Mutating a nanobody against a bacterial family 51 glycosyl transferase domain

The target is a bacterial glycosyl transferase family 51 domain-containing protein: MVVHSPYIWEILMQVPIKIQWEQLCDSVEKLELEIAQTDFPIPTPQMCKLLIVGEDHRFYEHLGVDLFALCRALWKTVFCGVRQGGSTIAMQFVRAVTGRYEKTWRRKFIEIFFAVRLTRYIPKDRLPILYLWIAYYGWGMNNFRQACTRLRINPKSINVFEAAKLVARLKYPEPGECGSEHLEKIQRRGRHLITLANTMSESLKSYGEIQNETF

The starting nanobody, numbered sequentially along its chain: EVQLVESGGGLVQAGDSLRLSCTASGRTFSFGYMAWFRQAPGKEREFVSVIRVTPERIDYADSVRGRFSISADSAKNTVYLQMNSLKPEDTAVYYCAVKFGVRYYNLRNEEYYQHWGQGTQVTVSS

Backbone model:
Amino acid sequence: MVVHSPYIWEILMQVPIKIQWEQLCDSVEKLELEIAQTDFPIPTPQMCKLLIVGEDHRFYEHLGVDLFALCRALWKTVFCGVRQGGSTIAMQFVRAVTGRYEKTWRRKFIEIFFAVRLTRYIPKDRLPILYLWIAYYGWGMNNFRQACTRLRINPKSINVFEAAKLVARLKYPEPGECGSEHLEKIQRRGRHLITLANTMSESLKSYGEIQNETF
Amino acid sequence: EVQLVESGGGLVQAGDSLRLSCTASGRTFSFGYMAWFRQAPGKEREFVSVIRVTPERIDYADSVRGRFSISADSAKNTVYLQMNSLKPEDTAVYYCAVKFGVRYYNLRNEEYYQHWGQGTQVTVSS
């Protein structure tokens, strides 16, 4: 069941990259319109800050791809036998919107290309909100609304601990049967995110929501 | 459905100032480009100004640059057009419009705006 050789090449030749890009643009437009029309609270600036510190700490420095993180992940995979991600928020967003999760290098390069191109046109402060809205938080939590509902979180009054535990589930998605060990991973990651956010305030000058507030 | 309501139009004399408001339903200010267009009698509708709130980006038509100022109040989901040094040629119906998405680069092209207000009349007498 190998999906990386001539079959992938032939499939990608049948659907030009330009058409795939247009489909992505259509999906982003539909997503933005949907969010604009709903009354359900969007992820808070605090939750976005937690995402940035935890998943893409160079978010404001790069153009949709963190080459240092990607190169380091590739180096560790090749020489240490450890699979490690180099995905930016933009790359994760492209993956979530397109639904393409194949573990092939061609799919990865298309994802990178779209992430770079998308960040030219979508405001960078908007990407964390859009990603958190559609992200996978675990079983029965295929978006932000489902995650709040399942976890009994009031999105109008989400506190920093709840936000951190939601963001932690992006790294440790909650399984259908969640044991205490997995829950401890989520909680430990959440506390780590809060600590990182408290120490990162000086480097987030352009995000606009850096306040005198501490977690 | 996105709803746009303009207000602030009226009759003024040349040289006067006037401020238009456009209030949008939902959370349009976070995800949209909000623009002003105007249509003088017997003419085609033309671009006046556009603002994107997050991050802020602003553009003006050359005919109004330096006289008009666009701004936004995110708490009220409202966009303002401050019109100073008004001239009789500024007489028109002023429309508020909003656009979503990333595909269309020309923010001055009315064709790409999906939602429109009813318009407010501005009349500048000599």

All structures and binding effects here are computed rather than measured, and they may be mistaken.

The interaction made by the F100→I variant is predicted to lose strength against the starting design. The mutation swaps an aromatic ring in CDR3 for a smaller, branched aliphatic side chain. Neither sequence can be placed reliably on the target, so there are no contacts to explain the difference. The starting design remains the parent.

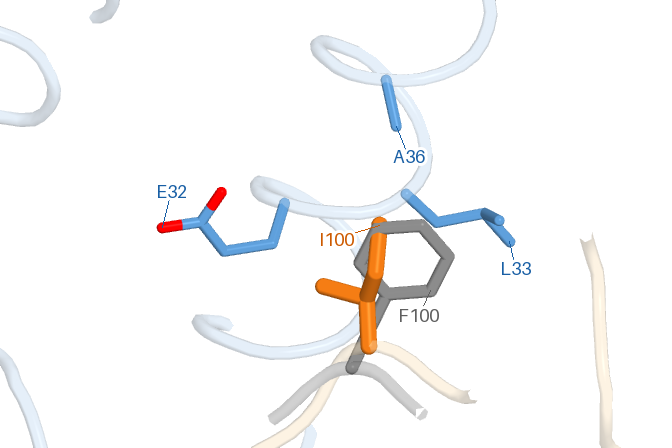
F100→I near target residues E32, L33 and A36, with the old side chain gray, the new one orange and the target's residues blue. These views use one predicted model apiece and draw its polar contacts as dashes; a bond that most other predictions lack is treated as absent in the text.

For S30→L/V102→F/Q114→H, the predicted call is better, and a defined binding mode appears. In CDR3, F102 lies against the target's helical residues C25, V28, E29, E32, L118 and Y121, plus I122, while its backbone hydrogen-bonds to target E29 and E32. A large nonpolar ring plausibly suits this mostly hydrophobic patch. In CDR1, the backbone of L30 hydrogen-bonds to target R126, whereas H114 in CDR3 makes no lasting contact. The three arrive together, so none can claim the gain alone, and all pass into the new parent.

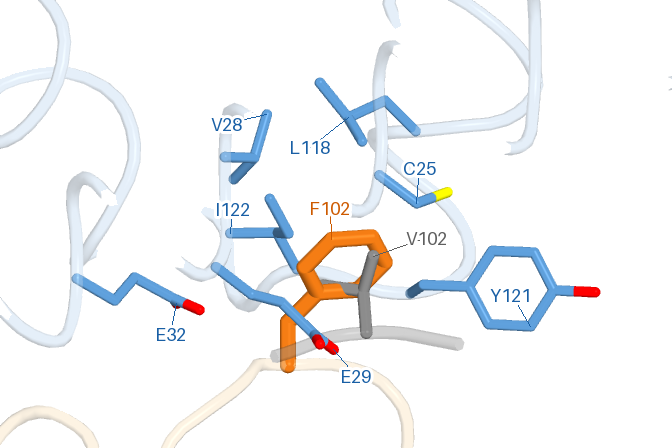
V102→F among target residues C25, V28, E29, E32, L118, Y121 and I122.

The target is expected to associate far less readily with the G101→K variant than with the parent. G101 in CDR3 only grazes target E29 and E32. A lysine might seem a good partner for those acids, yet the model no longer settles on a binding mode. Perhaps there is no room for a long side chain, or the loop needs glycine's backbone freedom. Glycine stays.

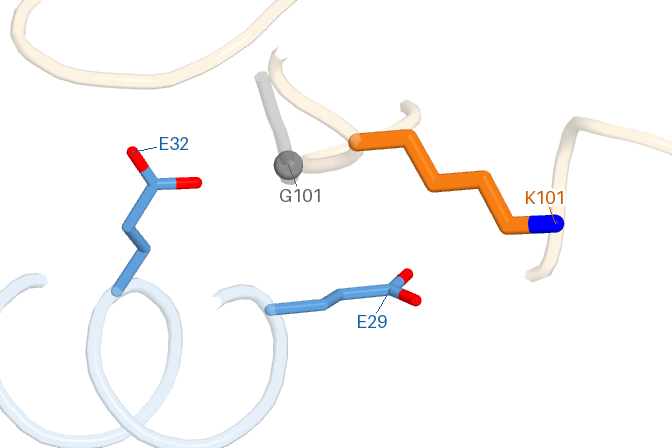
G101→K beside target residues E29 and E32.

The L30→Y/F102→K variant makes a much weaker predicted interaction than the parent, and its position on the target becomes uncertain. Binder L30, which had the backbone bond to target R126, becomes a bulkier aromatic, while the ring that covered the patch around target V28 and L118 becomes a flexible, charged chain. Losing the ring looks costly, but this pair cannot separate the two effects. Neither is kept.

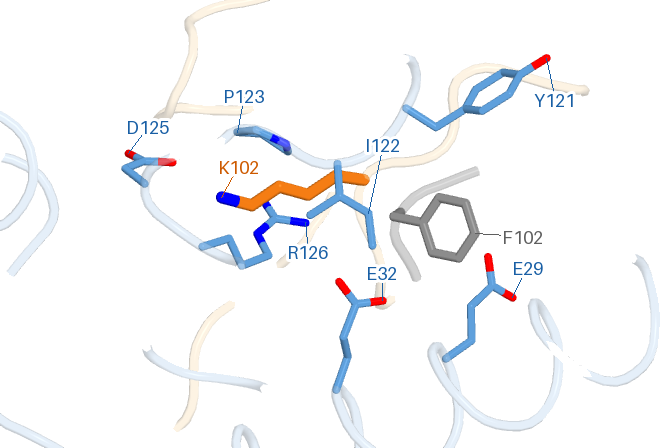
F102→K, with the variant laid onto the earlier design's pose, near target E29, E32, Y121, I122 and R126.

With R27→E/L30→I/F102→Y, the computed verdict is far worse. In the parent, R27 of CDR1 hydrogen-bonds to the backbone of target I35, T38 and F40, where a helix runs into a loop. It also rests on target A36 and shares a backbone-to-backbone bond with it. Glutamate cannot donate hydrogen bonds as arginine does, but the binder also gains a branch near the backbone at 30 and a hydroxyl at 102. Any of these could account for the loss of a reliable binding mode, and all are dropped.

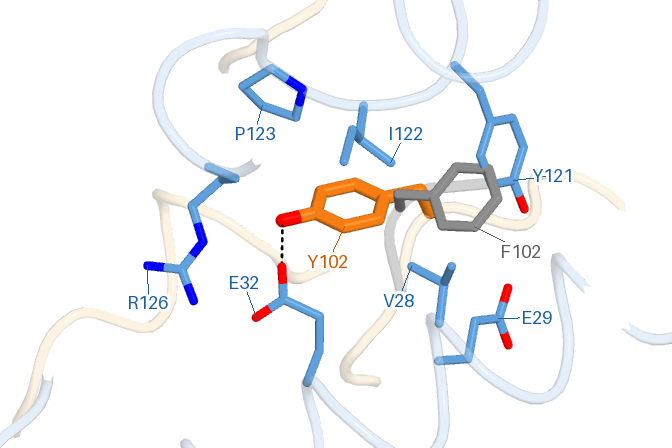
F102→Y near target residues V28, E29, E32, Y121 and I122.

The T54→S/F100→P variant is modelled as associating much less readily than the parent, with no dependable placement. T54 in CDR2 had only brushed target P123, D125 and R126, while F100 sat against target L33 and A36. Proline offers less nonpolar surface and constrains the backbone close to the binder's F102, which makes it the likelier cause, though it is not tested alone. The parent is unchanged.

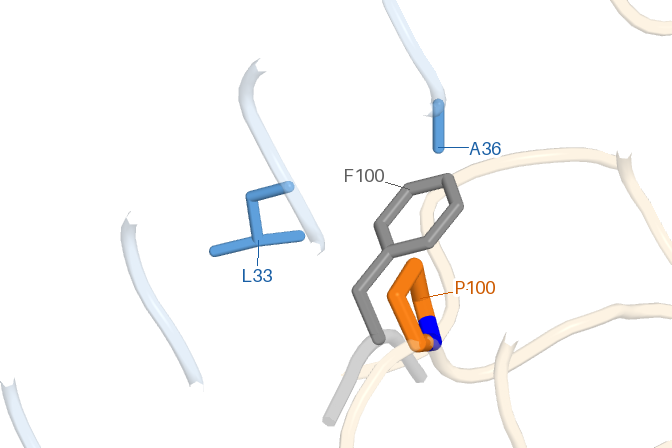
F100→P beside target residues L33 and A36.

The interaction made by G101→R is predicted to lose a great deal of strength against the parent. As with lysine, glycine's light touch on target E29 and E32 gives way to an unresolved complex. Both long, positive side chains fare badly, suggesting that space or loop shape matters more here than matching the target's charge. G101 is retained.

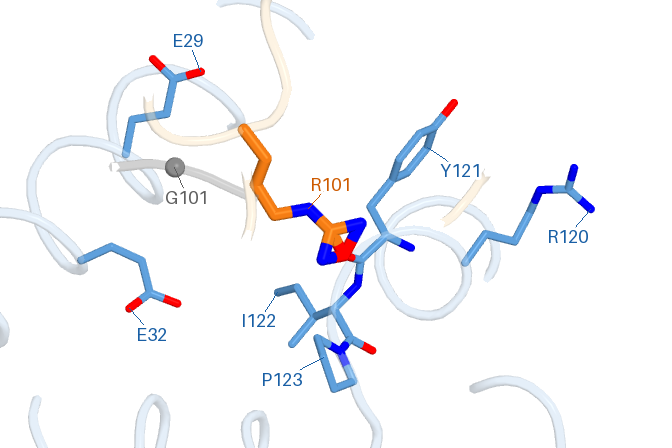
G101→R near target residues E29, E32, Y121 and I122.

For L30→D, the prediction is worse. The parent's hydrogen bond to target R126 comes from the backbone, so aspartate could in principle keep it and add a salt bridge. Instead the variant has no well-defined binding mode. Leucine may help shape CDR1 or suit its surroundings better than a short acid does, but the contacts do not settle this. L30 stays.

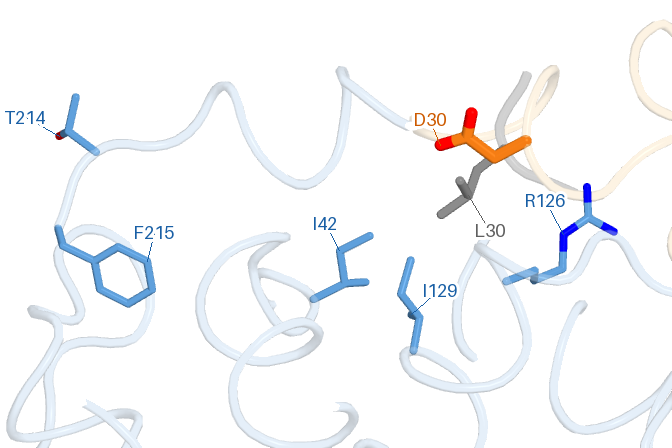
L30→D near target residues I42, R126, I129 and T214.

The target is expected to associate more readily with M34→L/F100→I than with the parent. Position 34 in CDR1 has no persistent target contact as either residue. I100 keeps phenylalanine's contacts with target L33 and A36 and adds target E32, so the branched chain may fit this helix face more snugly. F100→I was unfavorable in the starting design, which had no defined interface, so its effect may depend on the background, though M34→L could also contribute. Both mutations go into the parent.

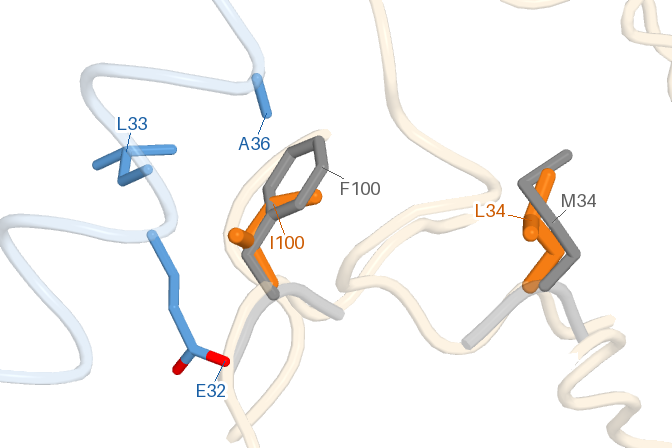
M34→L/F100→I, shown with target residues E32, L33 and A36.

The Y105→E variant gains predicted strength over the parent. The tyrosine, in CDR3, had no regular contact with the target, and the glutamate only skims target Y121. That is too little to explain the gain, which may instead reflect a change in the loop's conformation or solvation. E105 is carried forward.

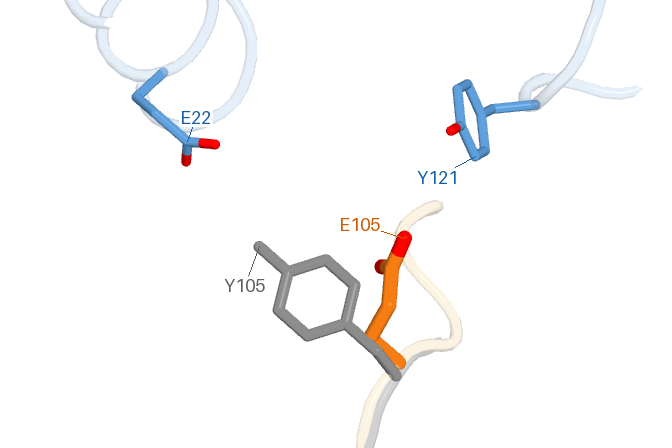
Y105→E near target residues E22 and Y121.

For T54→N, the computed call is no real difference. In the current parent, T54 leans on target R126. Asparagine trades that for a side-chain hydrogen bond to target D125 and a backbone bond to target R126. New hydrogen bonds need not be a net gain, since polar groups give up bonds to water in making them. The parent keeps threonine.

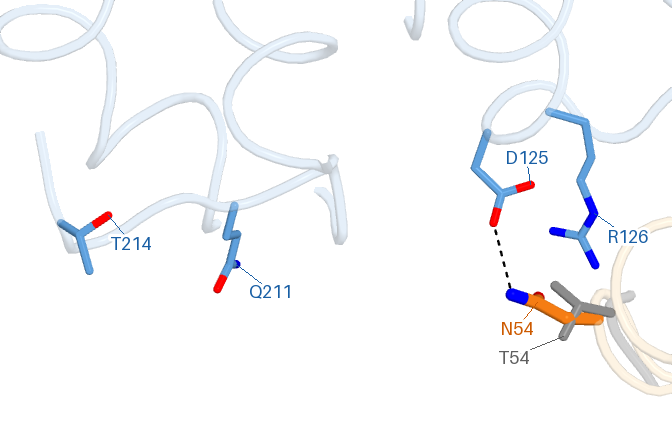
T54→N near target residues D125, R126, Q211 and T214.

The T28→V variant is predicted to associate more readily than the parent. This CDR1 mutation replaces a hydroxyl with a methyl and keeps nearly the same shape. Neither residue is in sustained contact with the target, so any effect is presumably indirect, perhaps on how the loop presents the neighboring R27. V28 joins the parent.

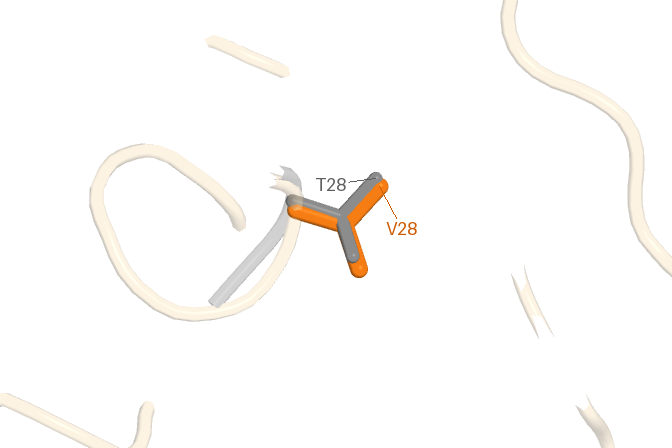
T28→V, with no target residue close enough to be drawn.

The modelled interaction of the F102→Y variant is far weaker than the parent's. One added hydroxyl is enough to leave the complex without a clear arrangement. Phenylalanine's site, lined by target C25, V28, L118, Y121 and I122, probably lacks either room or a hydrogen-bonding partner for that group. This mutation could by itself account for the earlier R27→E/L30→I/F102→Y result, so the cost of those two CDR1 changes remains unknown. F102 stays.

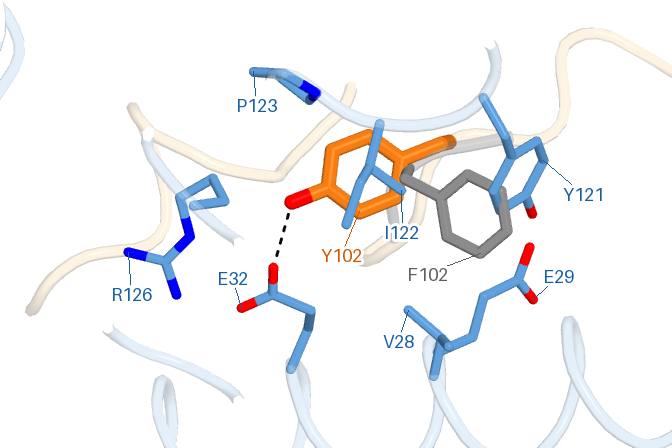
F102→Y among target residues V28, E29, E32, Y121 and I122.

For the reversion I100→F, the predicted call is worse. The ring still meets target L33 and A36 but loses isoleucine's contact with target E32. Because L34 remains in the binder, this isolates position 100 and shows that isoleucine is favored in this background, probably for its shape. It does not tell us whether M34→L helps. The parent keeps I100.

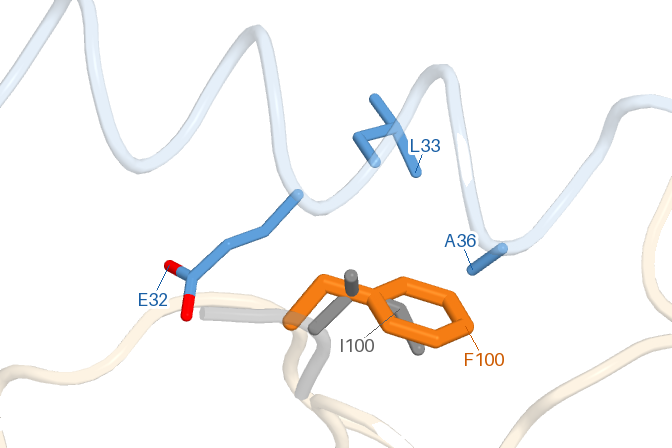
I100→F beside target residues E32, L33 and A36.

The target is expected to associate far less readily with F102→K than with the parent. The ring's broad contact disappears, and no trustworthy binding mode replaces it, despite the nearby target acids E29 and E32. Together with the tyrosine result, this suggests that the site wants a fully nonpolar side chain. It also means L30→Y need not be to blame in the earlier pair. Lysine is not kept.

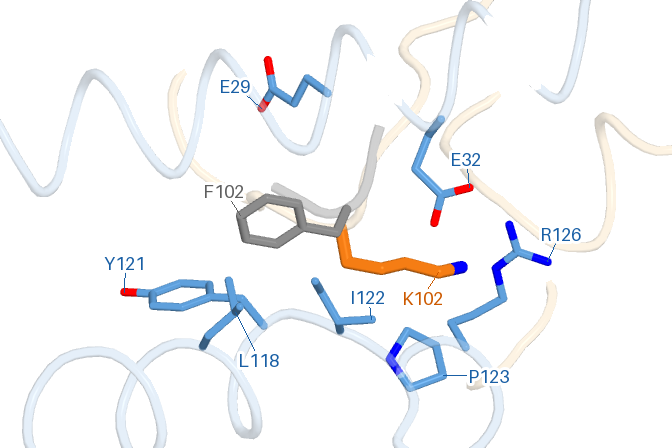
F102→K near target residues E29, E32, L118, Y121 and I122.

The best design overall is the parent reached with T28→V. It carries T28→V/S30→L/M34→L/F100→I/V102→F/Y105→E/Q114→H, has a confidently modelled interface, and is predicted to bind far better than the starting design.

Its sequence is: EVQLVESGGGLVQAGDSLRLSCTASGRVFLFGYLAWFRQAPGKEREFVSVIRVTPERIDYADSVRGRFSISADSAKNTVYLQMNSLKPEDTAVYYCAVKIGFRYENLRNEEYYHHWGQGTQVTVSS

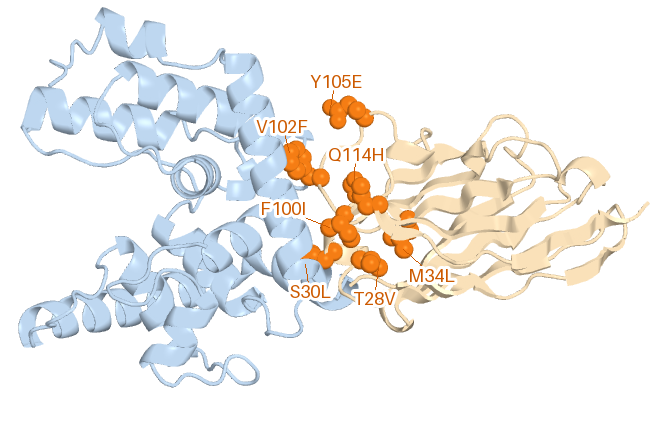
The whole final complex, with the target pale blue, the binder pale orange and the side chains that differ from the start as orange spheres.

For this target, the predictions favor a CDR3 with phenylalanine at 102 in the patch around target C25, V28, L118, Y121 and I122, glycine at 101, and a branched aliphatic at 100 against target E32, L33 and A36. Positive charge sits on either side: binder K99 forms a salt bridge with target E29, and binder R103 with target D26 and E29. Binder Y104 rests on target Y121, and P55 in CDR2 on target P123. In CDR1, R27 bonds to the target backbone at I35, A36, T38 and F40, the L30 backbone bonds to target R126, and the F31 ring lies against target E32, I35, A36, R126 and L130. Of these, binder R27, F31, P55, K99, R103 and Y104 are supported by modelled contacts rather than by single mutations.

The predictions also favor valine at binder position 28 and glutamate at 105, for reasons the contacts leave open, and accept threonine or asparagine at 54. They disfavor a hydroxyl or positive charge at 102, long basic side chains at 101, aspartate at 30 and, in this binding mode, phenylalanine or probably proline at 100. An opposite charge nearby on the target is not enough reason to replace a residue that already fits.